# Recognition of a charged β-sheet on acylphosphatase by a nanobody

The site considered here on bacterial acylphosphatase consists mostly of β-strands that display glutamates and arginines close together. A binder that covers such groups must compensate for the water it displaces without bringing like charges together. The candidate is a 120-residue nanobody (VHH). All structures and binding outcomes described here are computed predictions rather than measurements.

Target sequence: MQVRAQIHGRVQGVFFRAWTQETAQRLGLKGWVRNCQDGSVELLAQGSKEVLEEFLQHCRQGPPAAQVSGVETEWVETGVDYVNFSVRY

Starting nanobody: EVQLLESGGGEVQPGGSLRLSCAASGFTLGSYRMSWYRQAPGKQREWVSVILSNGVTYYAESVKGRFTISRDNAKNTLYLQMSSLRAEDTAVYYCARRSYISDLGKILSWGQGTLVTVKP

A model of the two together, with the target as the first chain:
């Protein structure tokens, strides 16, 4: 399974990407995270549906300095297999 | 060539309702992620809602249950139905055409905005 998500709010400049990578690695998830032009953070994560749902719940809260105002998701069952969880610029 | 023209803004009492429209030209609206953003005086522009090309919708927590995004593909028009309006909803509302095949946060086009004022 994989999920593509866009996280809105005060989420850039608050260590969200680094926090996301660390959280994903702790959960054994693969994929990537990046900042977007509109001030949001976008990620793609691969893993079991149950672990991905847990991960997304963590993302709704984010690191202490973040203020998440909303999350868009899109579930996908196909794609390239990732071997790590990276920060993209 | 590509244009997004918002309308429907105005003054309203707290608890009132407004329907915003965004007429699109130069592209097929239903082929894109279409979003509403808003900017209150002195604040950063914030995301309000999105409708995906497949019709799935998402909302900012502050507007869930009060705002409904929709579209009419035959009229090439995006809508935002706003109800139970509050003073904090006062802002210029912008229609945005978002990418459907690249970065989700890439804004391909902005409208010029329509002002919504909720009087205390």
């Amino acid at each position: 399974m994989q999920v593509r998500a866009q996280i809105h709010g005060r989420v850039q400049g608050v260590f969200f990407r680094a926090w996301t990578q660390e959280t994903a690695q702790r959960l054994g998830l693969k994929g990537w995270v990046r900042n977007c032009q509109d001030g949001s953070v976008e990620l793609l994560a691969q893993g079991s549906k149950e672990v991905l749902e847990e991960f997304l719940q963590h993302c709704r809260q984010g690191p202490p300095a973040a203020q998440v105002s909303g999350v868009e998701t899109e579930w996908v069952e196909t794609g390239v297999d990732y071997v790590n969880f990276s920060v993209r610029y | 060539e590509v244009q997004l023209l918002e309308s429907g803004g105005g003054e309203v009492q707290p608890g009132g309702s407004l329907r915003l429209s965004c007429a699109a030209s130069g592209f097929t609206l239903g082929s894109y992620r279409m979003s509403w953003y808003r900017q209150a005086p002195g604040k950063q522009r914030e995301w309000v809602s999105v409708i995906l090309s497949n019709g799935v919708t998402y909302y900012a927590e502050s507007v869930k249950g009060r705002f409904t995004i929709s579209r009419d593909n035959a009229k090439n028009t995006l809508y935002l139905q706003m109800s139970s309006l509050r003073a904090e909803d006062t802002a210029v509302y912008y229609c945005a055409r978002r990418s459907y095949i690249s970065d989700l946060g890439k804004i391909l086009s902005w409208g010029q905005g329509t002002l919504v004022t909720v009087k205390p």

Numbering is sequential along each chain rather than by an antibody scheme, and residues belong to the binder unless marked as the target's. Each variant is compared with the reference, the best design so far, and its changes are carried forward only if it becomes the new reference.

## The acidic strand and CDR3

The first variant combines R33E and Y58E. In CDR1, R33 forms salt bridges with target E72 and E74; in CDR2, Y58 lies against target E72 and T73 and hydrogen-bonds to the latter. Predicted binding is severely impaired. No reliable pose emerges, plausibly because the added carboxylates repel an already acidic strand.

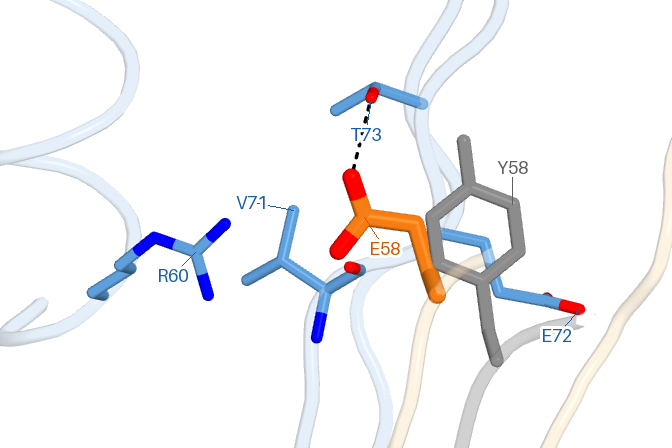
Y58E beside target V71, E72 and T73, with the old side chain in gray, the new in orange and target residues in blue. Here and below, any dashes link polar atoms that lie close in one sampled model; the text counts only contacts that most of the models share.

Y100V and G105L alter CDR3, where Y100 has no stable contact and G105 makes a backbone hydrogen bond with target D38. Judged against the reference, the pair confers improved predicted binding and is carried into a new reference. The pose shifts: V100 meets target R4, while L105 packs against target R4, Q6 and E42 and bonds through its backbone to target R34 and E42. D103 leaves the like-charged target E42 and pairs with target R4, and L104 reaches target W32. Leucine may seat the loop by covering the nonpolar stems of polar side chains, although neither change is tested alone.

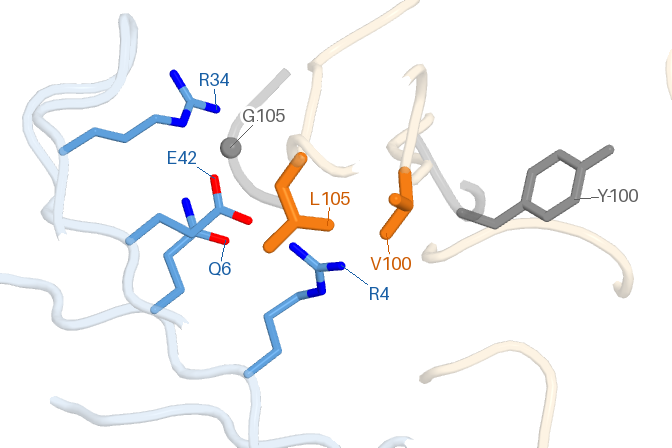
G105L and Y100V near target R4, Q6, R34 and E42, with the old binder laid onto the new pose.

L52R replaces a CDR2 leucine resting on target E74, and D103I replaces the aspartate bonded to target R4 and Y82. Should the binder carry both, its affinity is expected to fall sharply. R52 bonds to the backbone of target T73, but I103 only grazes the surface, and R33 loses target E72. The new bond apparently cannot repay the lost charge pairing.

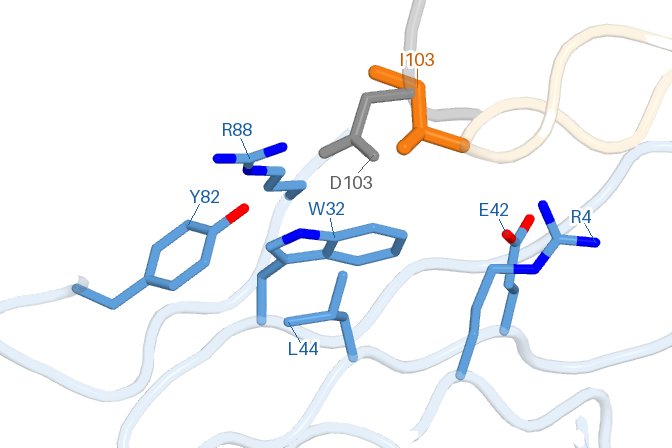
D103I among target R4, W32, E42 and Y82.

R33K shortens the partner of target E72 and E74, while V50T adds a hydroxyl where CDR2 packs against target E72. In modelled binding, this variant is greatly impaired. T50 gains a hydrogen bond to target E72, but K33 pairs only with target E74, and some CDR3 contacts lapse. Lysine may lack the breadth with which arginine spans the glutamates.

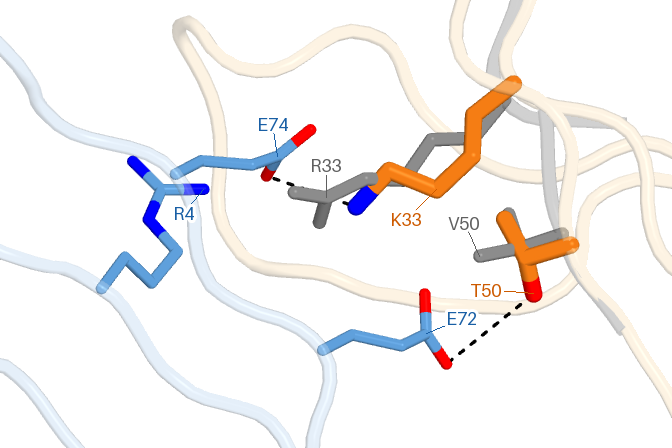
R33K and V50T near target R4, E72 and E74.

R33M removes the charge facing those glutamates, and L105I reshapes the side chain over target R4, Q6 and E42. Relative to the reference, they confer much weaker predicted binding. I105 preserves leucine's contacts whereas M33 holds none, which suggests that losing arginine is the main cost.

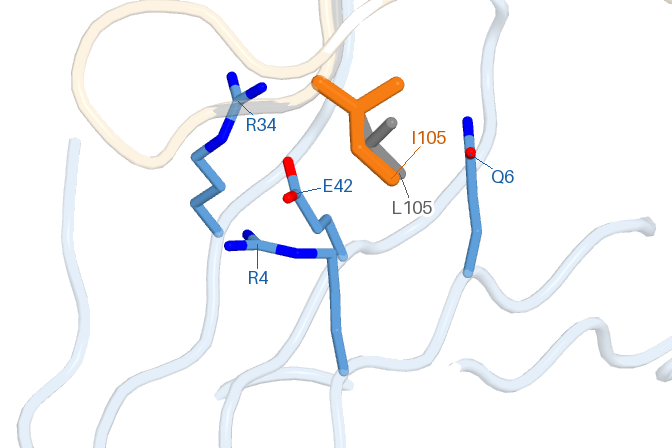
L105I against target R4, Q6, R34 and E42.

R98S and I107L change the flanks of CDR3. R98 hydrogen-bonds to target Q6 and pairs with target E72, while I107 rests on target D38. With these changes, affinity is predicted to drop steeply. L107 touches target Q37 and D38, but S98 disengages, and R33 and D103 also lose bonds. R98 may therefore help to align the neighbouring contacts.

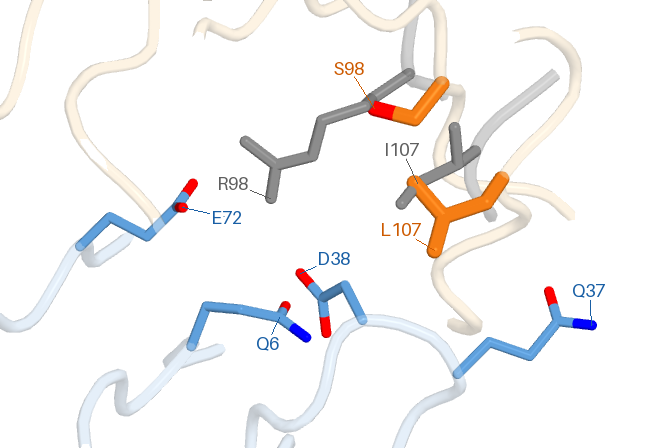
I107L and R98S near target Q6, Q37, D38 and E72.

R33S removes the arginine spanning target E72 and E74, and Y58F removes the hydroxyl at target T73. The variant's predicted binding is impaired. S33 makes no lasting contact, and F58 keeps the ring's packing without its hydrogen bonds, so lost polar anchoring is the likely cause.

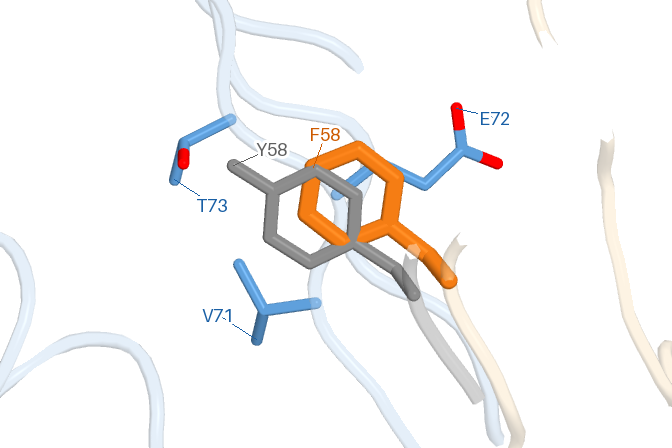
Y58F beside target V71, E72 and T73.

## The CDR3 tip and its supporting contacts

R33L puts a hydrocarbon in place of the glutamates' partner, while L105F enlarges the residue covering target R4, Q6 and E42. Against the reference, they confer greatly diminished binding in the model. L33 finds no partner, and F105 keeps its backbone bonds but now lies on target Q6, C36 and D38. Lost charge pairing and a displaced side chain may both contribute.

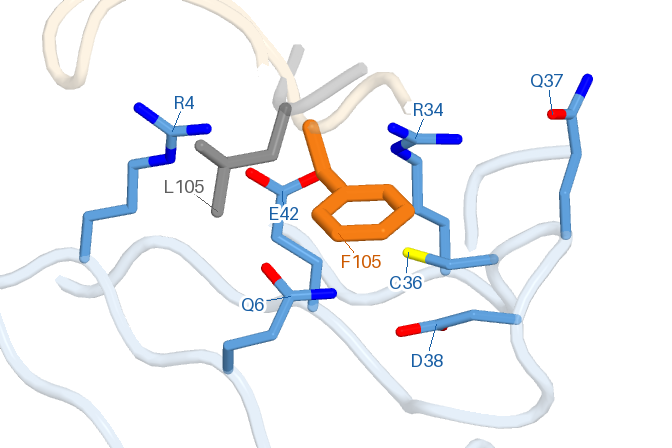
L105F among target R4, Q6, C36, D38 and E42.

Y58F recurs with L105S, affecting the hydrogen bonds to target T73 and the packing around target Q6. If the binder carries both, its predicted affinity falls. F58 only packs, S105 touches only target C36, and V100 and D103 release target R4. Serine is probably too small and polar to hold the loop as leucine does.

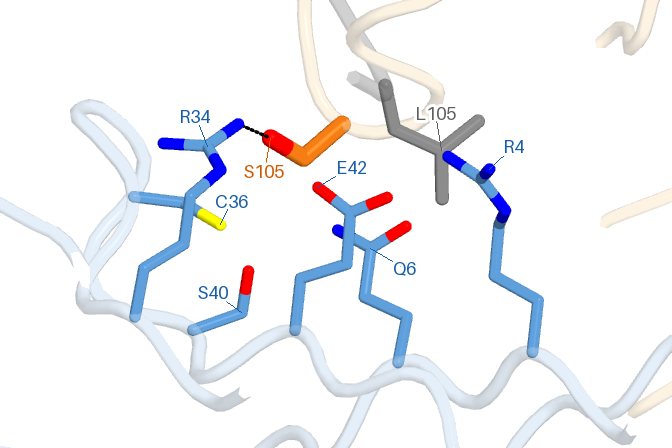
L105S near target R4, Q6, C36 and E42.

D103N neutralizes the partner of target R4, and L104D puts a charge where leucine lies on target W32 and R34. Computed binding is strongly impaired. D104 forms a salt bridge with target R34, but N103 makes only glancing contact and the L105 backbone loses its bond to that arginine. An ion pair seems a poor substitute for packing here.

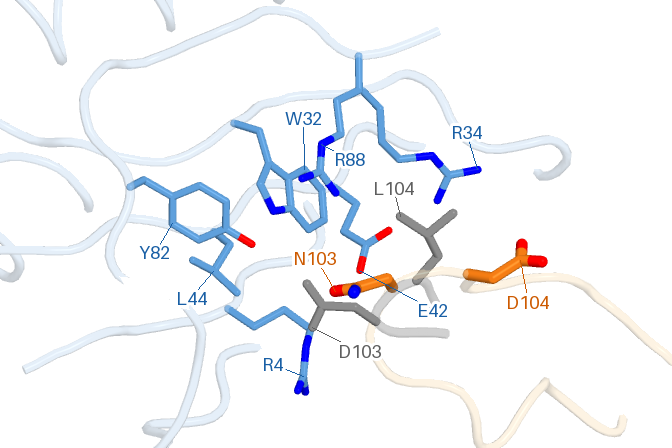
D103N and L104D near target R4, W32, R34 and E42.

R33L and L104P replace, respectively, the partner of target E72 and E74 and the cover over target W32 and R34. Compared with the reference, they confer far poorer predicted binding. The complex has no dependable pose; proline may distort the loop, compounding the loss of charge.

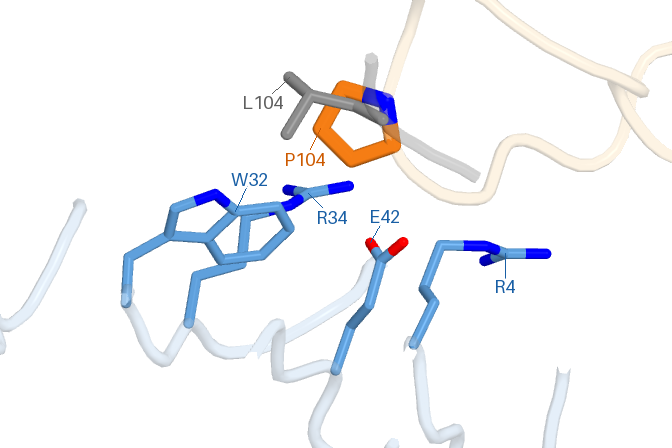
L104P with target R4, W32, R34 and E42.

Y58V removes the ring on target E72 and T73, and L105S removes the leucine on target R4, Q6 and E42. With both present, affinity is expected to decline steeply. The binder cannot be placed with confidence, perhaps because separate parts of the interface lose packing together.

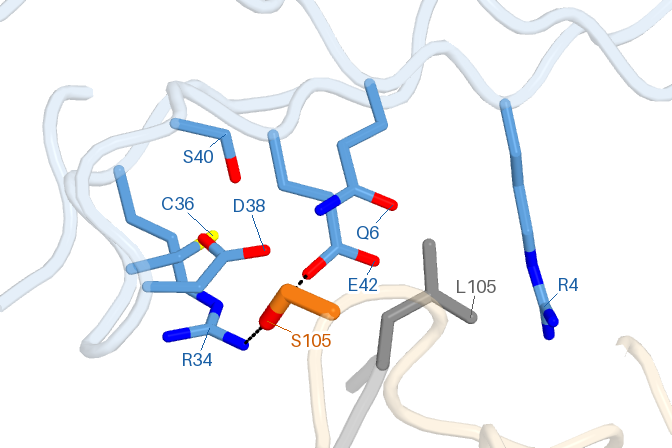
L105S with target R4, Q6, R34 and E42.

L104V shortens the side chain on target W32 and R34, while L105F enlarges its neighbour over target R4, Q6 and E42. Binding is heavily impaired in the prediction. V104 scarcely reaches target R34, and F105 moves toward target C36 and D38 without its backbone bonds. Both residues remain hydrophobic, so shape appears to matter.

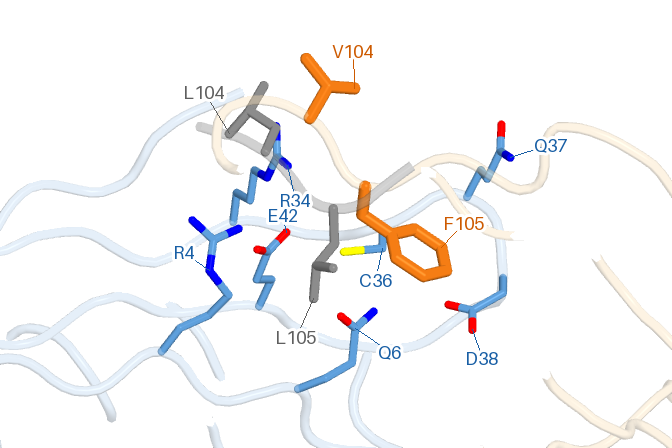
L105F and L104V near target Q6, R34, C36 and D38.

L105Y introduces a phenol at the same leucine site, and I107T alters the residue resting on target D38. Set against the reference, they confer much diminished predicted binding. Y105 merely brushes target R34, T107 has no persistent contact, and L104 leaves target W32. As with phenylalanine, the ring probably fits poorly in leucine's place.

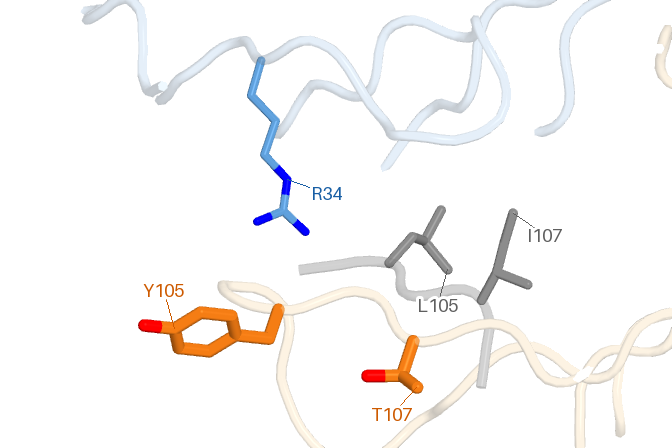
L105Y and I107T with target R34, the old binder laid onto the new pose.

## Contacts around target E72

L52T and Y58R replace the CDR2 side chains lying along target E72, T73 and E74. Should the binder carry them, its modelled affinity falls sharply. T52 loses contact, and R58 rests on target E72 without a salt bridge or any bond to target T73. Positive charge near this strand seems insufficient without suitable geometry.

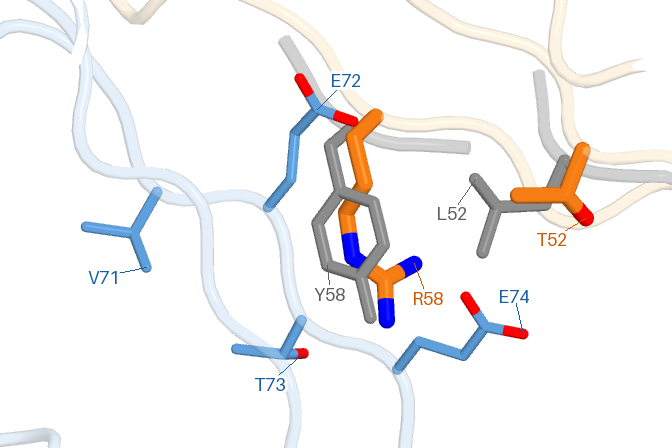
Y58R and L52T along target V71, E72, T73 and E74.

R33N and R98H replace the arginines that converge on target E72 and also reach target E74 and Q6. Predicted binding is profoundly impaired. No trustworthy pose remains, consistent with shorter, largely neutral side chains failing to satisfy the glutamates.

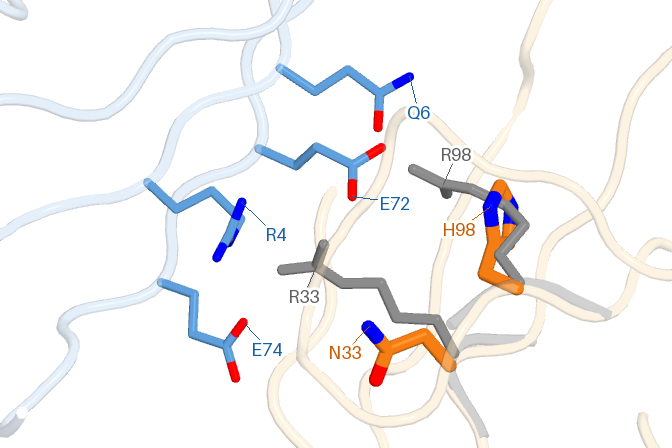
R33N and R98H near target Q6, E72 and E74, with the variant laid onto the earlier design's pose.

R98N changes the partner of target Q6 and E72, and V100T adds polarity to the residue against target R4. Judged against the reference, they confer far weaker computed binding. The pose is again uncertain, so contacts cannot explain the result, although it agrees with the other replacements of R98.

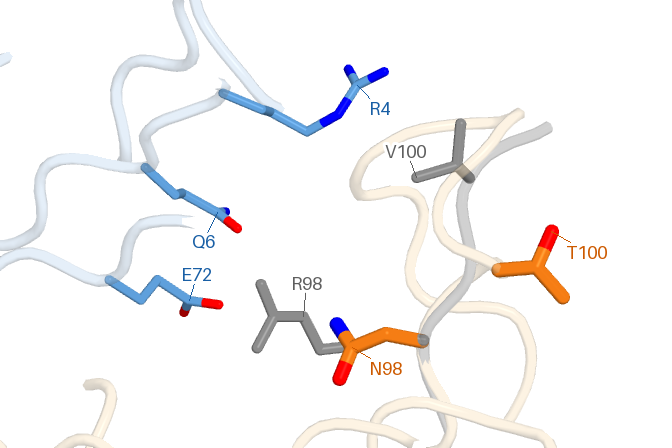
R98N and V100T near target R4, Q6 and E72, with the variant laid onto the earlier design's pose.

## Packing at target T73 and around R34

Y58N removes the ring on target E72 and T73, while L105W replaces the leucine over target R4, Q6 and E42. With this pair, affinity is predicted to fall. N58 retains packing and a bond to the target backbone, but W105 moves to target C36 and Q37, and binder K64 approaches the like-charged target R60. The indole is probably too bulky for leucine's site; the contacts do not explain why the penalty is milder than in the other aromatic variants at this position.

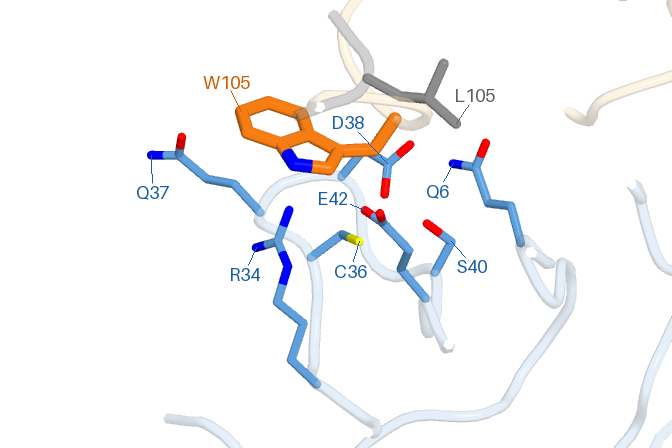
L105W near target Q6, C36, Q37 and E42, with the old binder laid onto the new pose.

L104Y enlarges the residue on target W32 and R34, and I107T replaces the isoleucine on target D38. Predicted binding is improved, and the variant becomes the reference. Y104 keeps leucine's partners and extends to target R88, while T107 makes no stable contact and D103 loses its salt bridge, though not its backbone bond, to target R4. An aromatic face suits tryptophan and arginine neighbours, making tyrosine a plausible source of the gain, but its effect is not isolated from I107T.

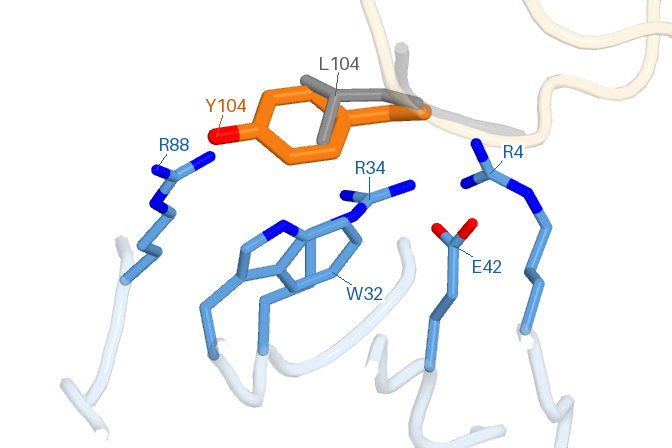
L104Y among target W32, R34 and R88.

## The assembled interface

The best design carries Y100V, L104Y, G105L and I107T. Its interface is confidently modelled, and its predicted binding is far better than that of the starting nanobody.

Final sequence: EVQLLESGGGEVQPGGSLRLSCAASGFTLGSYRMSWYRQAPGKQREWVSVILSNGVTYYAESVKGRFTISRDNAKNTLYLQMSSLRAEDTAVYYCARRSVISDYLKTLSWGQGTLVTVKP

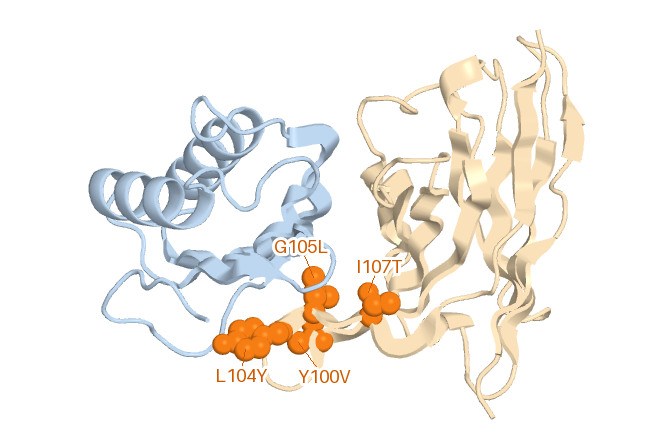
The final complex, with the target in pale blue, the binder in pale orange and side chains that differ from the start as orange spheres.

Because all changes come in pairs, preferences at single positions remain inferences. Along the target's acidic strand, the predictions favor arginines at binder positions 33 and 98 for salt bridges, tyrosine at 58 for combined packing and hydrogen bonding, and aliphatic residues at 50 and 52. Framework residues Y37, W47 and E61 also contact the target but are untested.

In CDR3, the predictions favor valine at 100 against target R4, aspartate at 103, tyrosine at 104 over target W32, R34 and R88, and leucine at 105 with its backbone bonded to target R34 and E42. The packing at 107 and the salt bridge at 103 appear dispensable when Y104 is present. The changes to avoid are replacing either anchoring arginine, placing carboxylates opposite the acidic strand, shrinking residue 104, and putting serine or an aromatic ring at 105.